Side-chain replacements in a minibinder against a phage head completion protein

The chemical problem at this site is to cover a surface of mixed character. Strands of the target expose aromatic, aliphatic and polar side chains, a short helical stretch adds small nonpolar ones, and a proline-rich loop sets histidine and arginine beside leucine. A binder has to bury the greasy parts while leaving the polar groups with partners or water.

The target is a phage head completion protein from Pseudonocardiaceae, possibly a single domain of it: MGALDHGPETVTIYPAVTTIDPDGNTITVPDEARPVVVRGCHIQPETSTVDTILGQTAEIRYRLIVRDAPLGAWAVVVWRGRRYDVLGEPRLWPHPPRLRHITATLRAGKAL

The starting binder has 78 residues: SRLSAREARALKLRMIAQYRSDLEQNLSPYLSPDEIDEIVEAIRQALMASGATTPEGLRATGNKALDEKSDEVLDRQQ

A model of the two together, with the target as the first chain:
């Protein structure tokens, strides 16, 4: 038996914020001053096979499953010390109501 | 927007498969395989018995069955 609040993973989320860069352009960036720690998450791989692309690292994606979190497009998620981008808009699953949750696709960033 | 009987049946079958896929992908940490089977069967029975002629009506029927059976299943977990 599972419960939505008992997932084994914890993430830190940096929600997206809109700001103006030094050149006056409006940009959307993670708000690194406002980390939000979310416990009780589940994280599952979305790709089990790495495609070989001539000399390039294959993109690895994960599905984040969480009861509630400040996830929007362009938010950043830190999981087990690695930074992931949120791809696209997180999806709300309102049914069934007692298992209402959010899912998001995470893409690992390049190492540097 | 009104579906023919053939279109409605095809949509019901696709919806049943999608409900199962969603439950397995997103709620398998919280529901056992047997519990998912129970919920999907309740959805299947409700959809196949439905006379709704719009996709919205079929969605409402499927969601109602999902919600009602899920409550029953979750009550038994406690």
């Amino acid at each position: 038996m599972g419960a939505l609040d008992h997932g084994p993973e914890t993430v830190t989320i940096y929600p997206a914020v809109t700001t103006i860069d030094p050149d006056g352009n409006t940009i959307t960036v993670p708000d690194e001053a406002r980390p939000v720690v979310v416990r009780g998450c589940h994280i599952q791989p979305e790709t089990s096979t790495v495609d070989t692309i001539l000399g390039q690292t294959a993109e690895i994606r994960y599905r984040l499953i969480v009861r509630d979190a400040p996830l929007g497009a362009w938010a950043v998620v830190v999981w087990r010390g690695r930074r992931y981008d949120v791809l696209g808009e997180p999806r709300l699953w309102p049914h069934p109501p007692r298992l209402r949750h959010i899912t998001a696709t995470l893409r690992a960033g390049k190492a540097l | 927007s009104r579906l023919s009987a053939r279109e409605a049946r095809a949509l019901k079958l696709r919806m049943i498969a999608q409900y199962r896929s969603d439950l397995e992908q997103n709620l398998s940490p919280y529901l056992s395989p047997d519990e998912i089977d129970e919920i999907v069967e309740a959805i299947r029975q409700a959809l196949m018995a439905s006379g709704a002629t719009t996709p919205e009506g079929l969605r409402a029927t499927g969601n109602k069955a999902l919600d009602e059976k899920s409550d029953e299943v979750l009550d038994r977990q406690q």

All structures and effects here are computed from a model of the interface, not measured. At the outset, the binder's first helix lies against target Arg63, Trp93, His101 and Thr103. The following loop reaches target Ala3, Leu4, His42, Leu99 and His101, and the third helix runs along the target loop from His95 to Leu99. Each round alters the working design, the best one so far.

Round 1. For p.Asp67Pro, the affinity prediction is a decline from the working design. Binder Asp67, in the third helix, hydrogen-bonds to target His95 and rests against His95 and Pro97. With proline, the model cannot place the binder reliably. Proline removes the carboxylate and a backbone NH, so both the hydrogen bond and the helix may suffer.

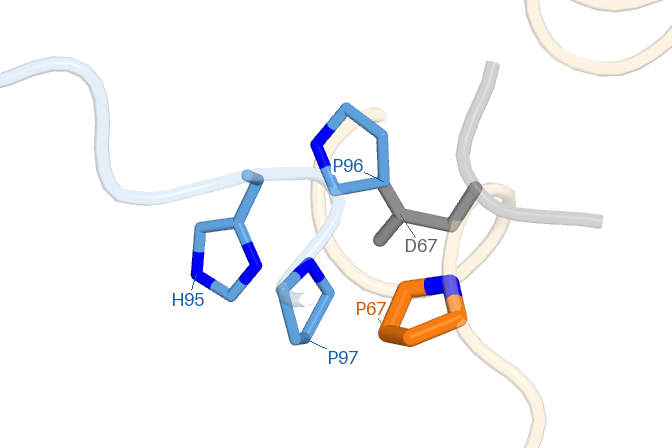
The p.Asp67Pro replacement beside target His95, Pro96 and Pro97, with the old side chain gray, the new one orange and target residues blue. Dashes in these pictures mark polar contacts in a single prediction; a bond that most other predictions lack is treated as absent in the text.

Round 2. Benchmarked against the working design, p.Asp71Tyr ranks lower for predicted binding. Binder Asp71, a turn further along the helix, holds target Arg98 through a salt bridge and a hydrogen bond involving backbone. The variant has no dependable binding geometry. A bulky, neutral ring is plausibly a poor substitute for an acid facing arginine.

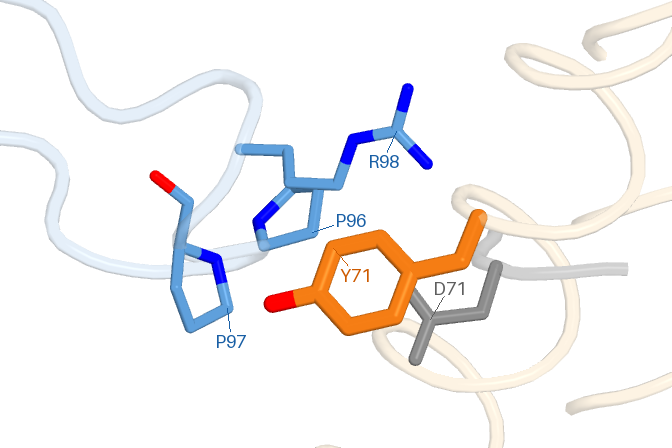
The p.Asp71Tyr replacement near target Pro96, Pro97 and Arg98.

Round 3. With p.Asp67Tyr, the binder is expected to bind worse, and its placement is again uncertain. Tyrosine suits a helix better than proline does, so backbone strain is unlikely to be the whole story at this position. The inference is that target His95 prefers a short hydrogen-bond acceptor here.

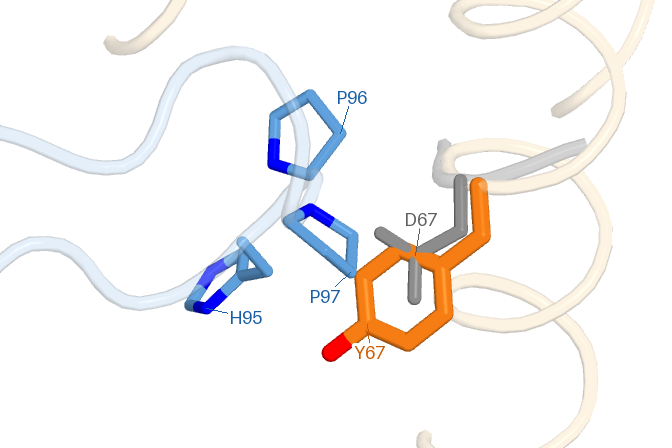
The p.Asp67Tyr replacement near target His95, Pro96 and Pro97.

Round 4. For p.Tyr30Phe with p.Ser70Gly, computed affinity improves on the working design. In the binder loop, Tyr30 touches target Ala3, Leu4 and His42 and hydrogen-bonds to His42. Phe30 gives up that bond, keeps the packing and adds target Ile65. In the third helix, Ser70 rests against target Pro96, which Gly70 only grazes. Shedding hydroxyls may suit these largely nonpolar surroundings, but the two effects cannot be separated. Both replacements are carried forward.

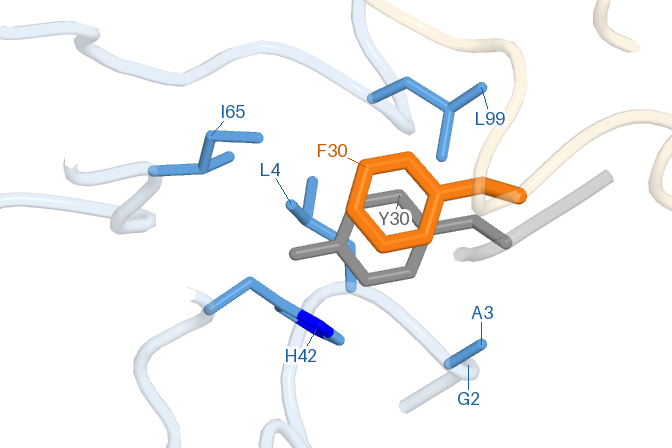
The p.Tyr30Phe replacement among target Ala3, Leu4, His42, Ile65 and Leu99.

Round 5. Set against the working design, p.Gln77Met ranks lower for predicted binding. Neither glutamine nor methionine keeps a lasting contact with the target from this spot near the binder's C-terminus. Elsewhere, binder Leu31 loses the contact with target Leu99 that it has in the working design. The local contacts do not explain the decline.

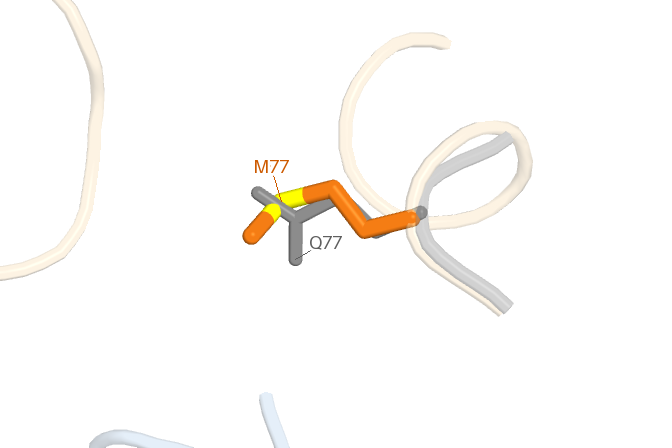
The p.Gln77Met replacement, with no target residue near enough to draw.

Round 6. As for p.Leu27Ile with p.Leu31Ala, the binder is expected to bind far worse. Both of these loop leucines lean on target Leu99, and Leu27 also meets target His101. The variant yields no trustworthy complex. Branching closer to the backbone at one position and shortening the other could leave Leu99 poorly covered, though either might dominate.

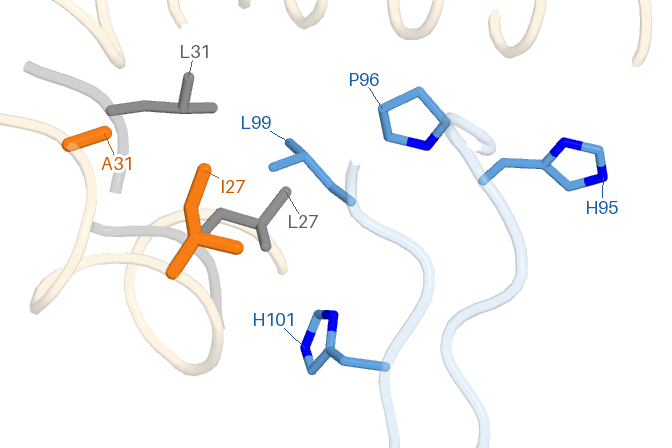
The p.Leu27Ile and p.Leu31Ala replacements near target His95, Pro96, Leu99 and His101.

Round 7. For p.Leu31Tyr, predicted affinity shows no real departure from the working design. Tyr31 covers target Leu99 as leucine does, and binder Phe30 now touches Leu99 too. The position evidently has room for a ring, with no clear benefit. Leu31 stays.

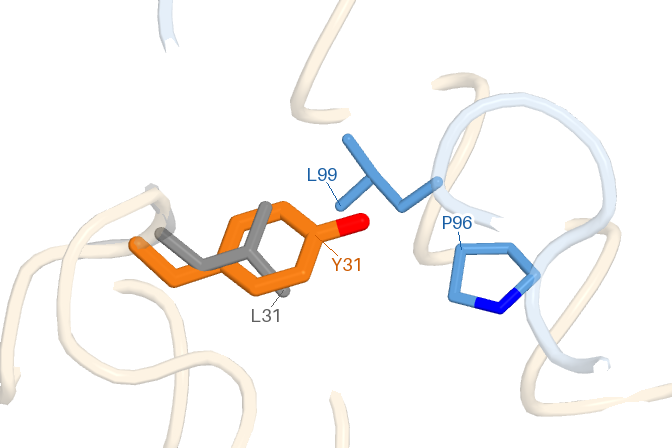
The p.Leu31Tyr replacement near target Pro96 and Leu99.

Round 8. Compared with the working design, p.Leu74Ile ranks far lower for predicted binding. Binder Leu74, in the third helix, nestles against target Arg98 and Leu99. With isoleucine, the model settles on no reliable arrangement. The two side chains are isomers of similar hydrophobicity, which suggests that leucine's shape, or its better fit to a helix, matters here.

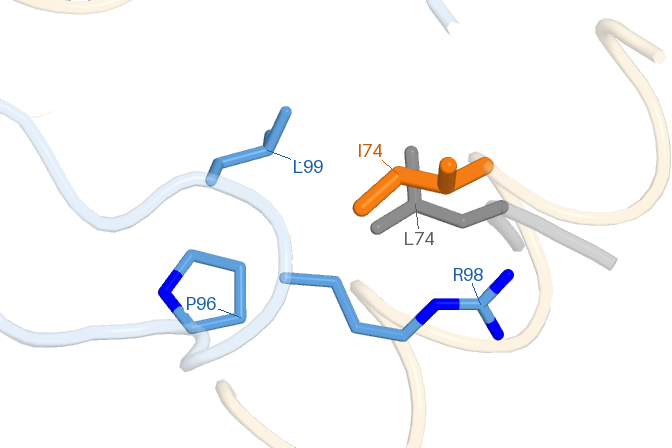
The p.Leu74Ile replacement near target Pro96, Arg98 and Leu99.

Round 9. With p.Leu31Phe and p.Asp67Gly, the binder is expected to bind far worse. The original residues meet target Leu99 and the His95 and Pro97 patch, respectively, and the variant cannot be placed with confidence. Since position 31 accepts tyrosine, suspicion falls on glycine, which lacks the carboxylate and may loosen the helix. The pair cannot establish that.

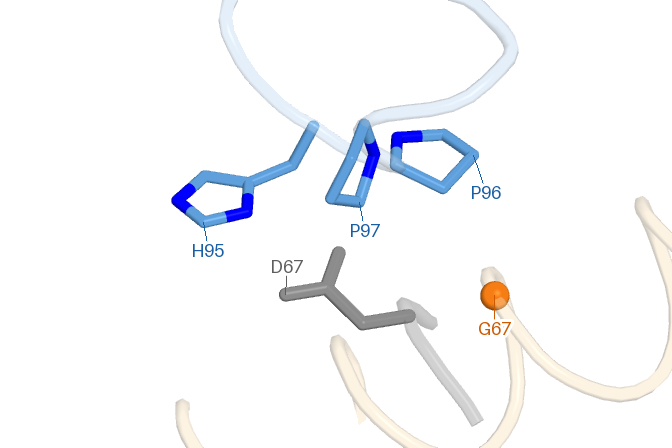
The p.Asp67Gly replacement near target His95, Pro96 and Pro97.

Round 10. For p.Phe30Tyr with p.Asn63His, computed affinity falls steeply from the working design. Binder Phe30 sits among target Ala3, Leu4, His42 and Ile65, while Asn63 in the third helix touches and hydrogen-bonds to target His95. The new complex is too uncertain to read. Tyr30 is compatible with the starting interface, so a poor fit of histidine against His95 is plausible, although it is not tested alone.

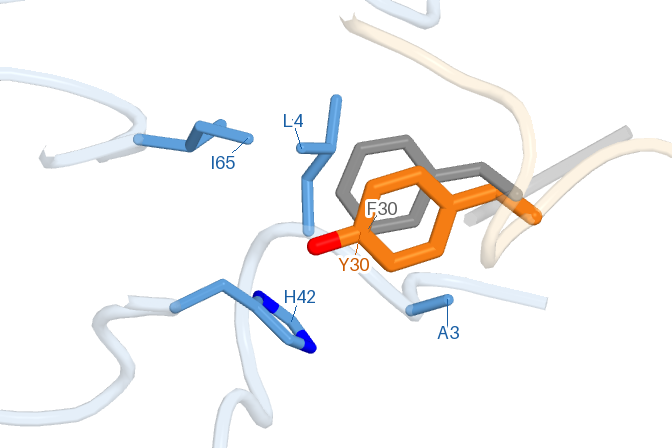
The p.Phe30Tyr replacement near target Ala3, Leu4, His42 and Ile65.

Round 11. Benchmarked against the working design, p.Leu27Tyr ranks far higher for predicted binding. Binder Leu27 lies against target Leu99 and His101. Tyr27 keeps His101, trades Leu99 for Trp93 and hydrogen-bonds to the backbone of target His95. A ring that reaches aromatic neighbors while anchoring its polar tip probably accounts for the gain. Nearby, binder Asn26 picks up target Thr103, and binder Pro29 meets target His42 and Ile65 as Phe30 leaves His42. Tyr27 joins the working design.

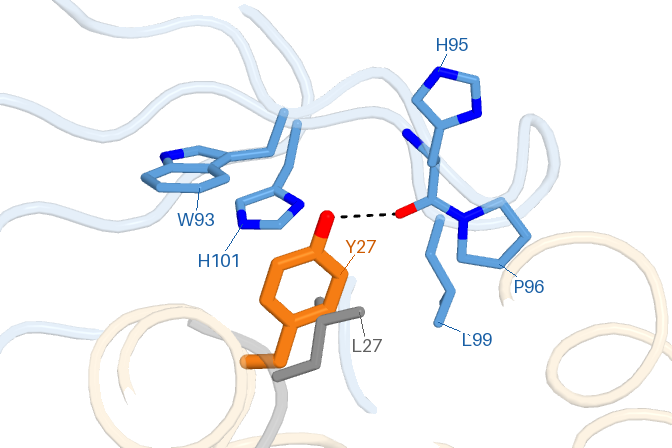
The p.Leu27Tyr replacement among target Trp93, His95, Pro96, Leu99 and His101.

Round 12. As for p.Leu66Met with p.Asp71Glu, the binder is expected to bind about as well as before. In the third helix, Met66 covers target His95 and Pro96 just as leucine does. Binder Asp71 by now only brushes target Pro96 and Arg98, whereas the longer Glu71 reaches Arg98 and forms a salt bridge. That pairing brings no net gain, perhaps because water competes for both charges. Neither replacement is kept.

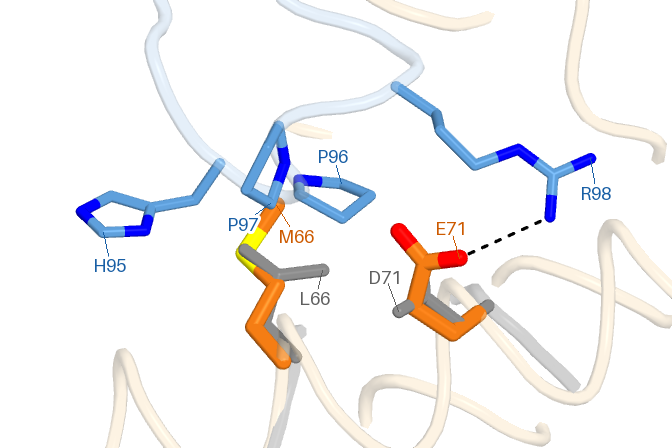
The p.Leu66Met and p.Asp71Glu replacements along target His95, Pro96, Pro97 and Arg98.

Round 13. For p.Asn63Pro, the affinity prediction drops below the working design. Binder Asn63 hydrogen-bonds to target His95, but the variant docks differently, with Pro63 against target Arg91 and Trp93. Losing the amide and straining the helix may both undermine the earlier arrangement.

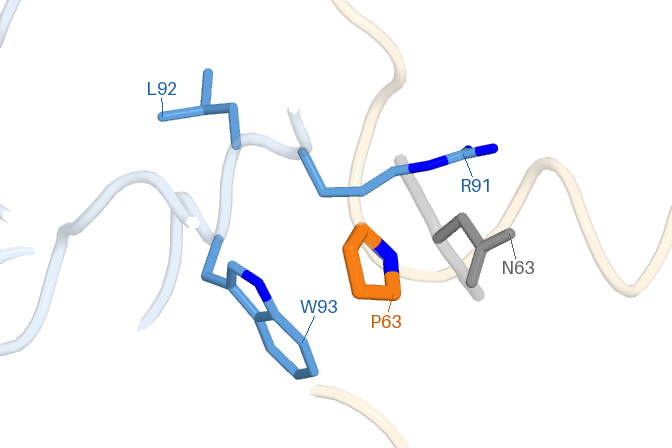
The p.Asn63Pro replacement near target Arg91, Leu92 and Trp93, with the old binder laid onto the new pose.

Round 14. Relative to the working design, p.Leu74Arg ranks lower for predicted binding. Binder Arg74 retains leucine's contacts with target Arg98 and Leu99, but brings a positive charge close to target Arg67 and Arg98. Repulsion is a likely cost, and an unbranched chain may explain why the packing survives. Binder Pro29 gains target Gln44, while Leu31 loses target Leu99.

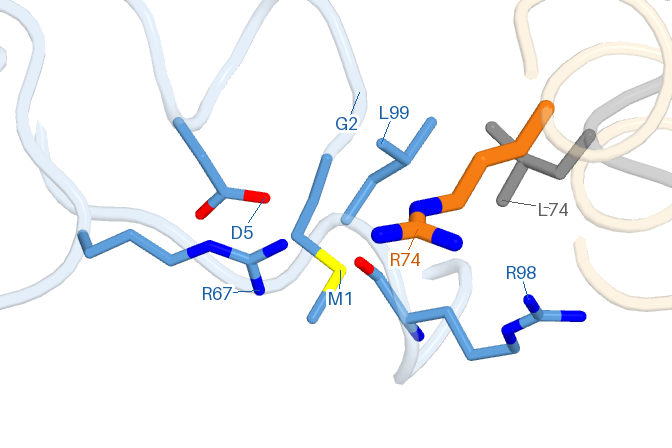
The p.Leu74Arg replacement near target Asp5, Arg67, Arg98 and Leu99.

Round 15. With p.Gln25Leu and p.Asp67Lys, the binder is expected to bind worse. In the first helix, Leu25 preserves glutamine's backbone-mediated hydrogen bond to target Arg63. Binder Lys67 lies along target Pro96 and Pro97 and gives up His95, and a new salt bridge from binder Asp71 to target Arg98 does not compensate. Loss of the His95 bond fits the other results at position 67, but Leu25 may contribute.

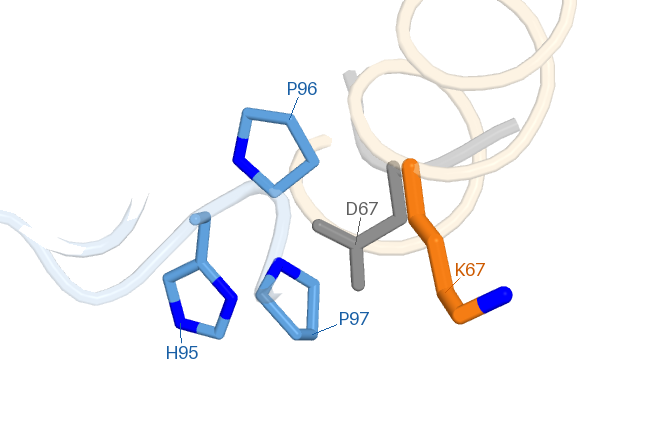
The p.Asp67Lys replacement near target His95, Pro96 and Pro97.

Round 16. For p.Leu66Trp with p.Gly70Leu, computed affinity declines sharply from the working design. Trp66 only skims target His95 and Pro96, which Leu66 covers well, while Leu70 presses on Pro96 more than glycine does. Binder Asn63 loses target His95 entirely, and Leu31 loses target Leu99. Hydrogen bonds appear from binder Asn26, Ser28 and Asp71 to target Thr103, Gln44 and Arg98, respectively, without rescuing the result. The combined bulk probably wedges the helix away from the target loop.

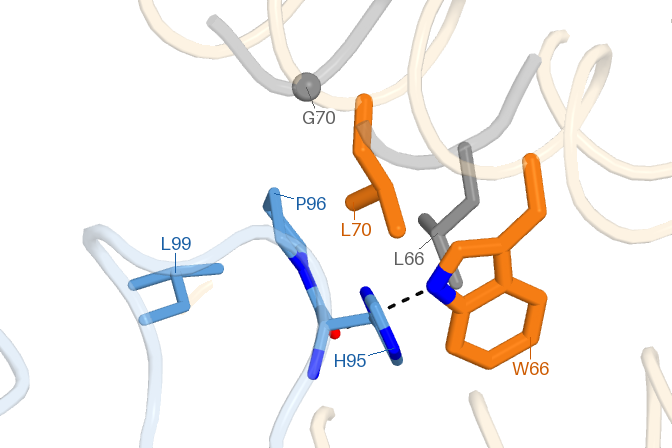
The p.Leu66Trp and p.Gly70Leu replacements near target His95, Pro96 and Leu99.

Round 17. Benchmarked against the working design, p.Pro29Asn with p.Leu31Phe ranks far lower for predicted binding. Binder Pro29 touches target His42 and Ile65, and Asn29 keeps only His42. Phe31 still covers target Leu99, and binder Tyr27 gains packing against target His95. Losing proline's rigidity and nonpolar contact could be costly, but phenylalanine is never tried alone at position 31 and may share responsibility.

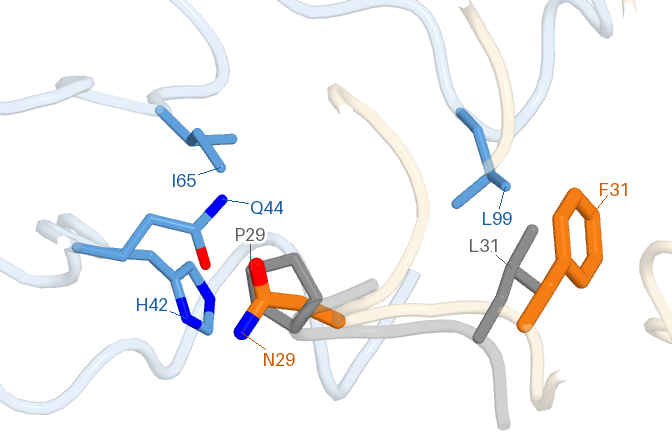
The p.Pro29Asn and p.Leu31Phe replacements near target His42, Gln44, Ile65 and Leu99.

Round 18. As for p.Tyr27Arg with p.Leu31Pro, the binder is expected to bind far worse, and no credible placement emerges. Arginine removes the ring that meets target Trp93 and His101 and the hydroxyl suited to the His95 backbone. Proline replaces the leucine against target Leu99 and constrains the binder loop. Either could disrupt the fit.

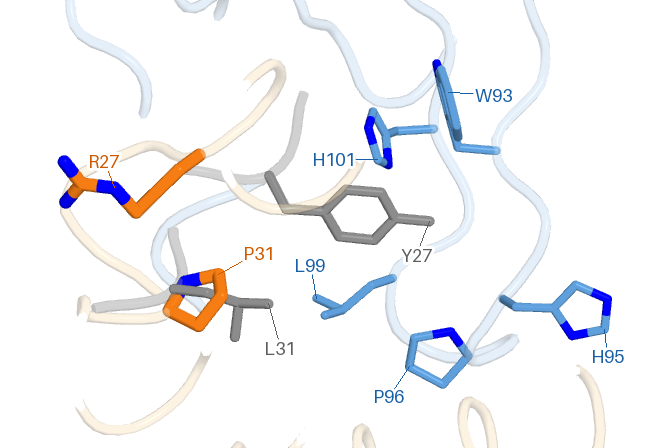
The p.Tyr27Arg and p.Leu31Pro replacements near target Trp93, His95, Pro96, Leu99 and His101, with the variant laid onto the earlier design's pose.

The best design overall is the one from round 11, carrying p.Leu27Tyr, p.Tyr30Phe and p.Ser70Gly. Its interface is confidently modelled, and it is predicted to bind far better than the start.

Final sequence: SRLSAREARALKLRMIAQYRSDLEQNYSPFLSPDEIDEIVEAIRQALMASGATTPEGLRATGNKALDEKGDEVLDRQQ

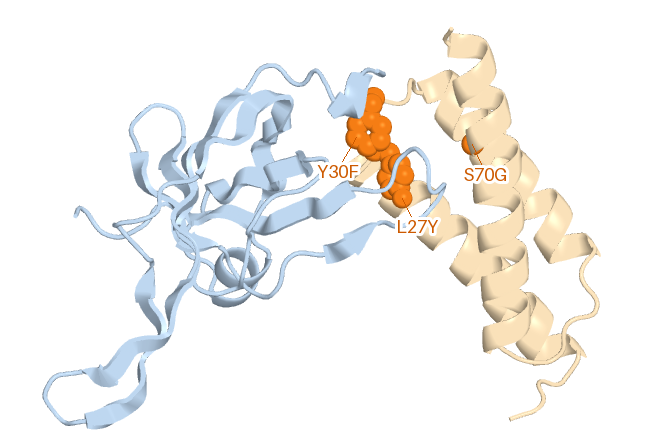
The whole final complex, with the target pale blue, the binder pale orange and side chains that differ from the start as orange spheres.

For this target, the predictions favor a binder loop that combines nonpolar cover with a well-placed hydrogen bond. The clearest preference is tyrosine at binder position 27, against target Trp93 and His101 and bonded to the His95 backbone. Pro29 covers target His42 and Ile65, Phe30 finally sits among target Ala3, Leu4, Leu99 and His101, and leucine or tyrosine at 31 covers Leu99. In the first helix, binder Asp22, Gln25 and Asn26 supply contacts across target Arg63, Trp93, His101 and Thr103, though none is tested alone.

Along the third helix, the predictions favor short polar side chains, Asn63 and Asp67, facing target His95. Paired replacements suggest a medium nonpolar residue at 66 and a very small one at 70 beside target Pro96. Leucine is preferred at 74, against target Arg98 and Leu99, with acids nearby: Asp75 forms the salt bridge to Arg98, and position 71 accepts aspartate or glutamate. The changes to avoid are proline at 63 or 67, loss of the carboxylate at 67, tyrosine at 71, combined bulk at 66 and 70, and early branching or positive charge at 74.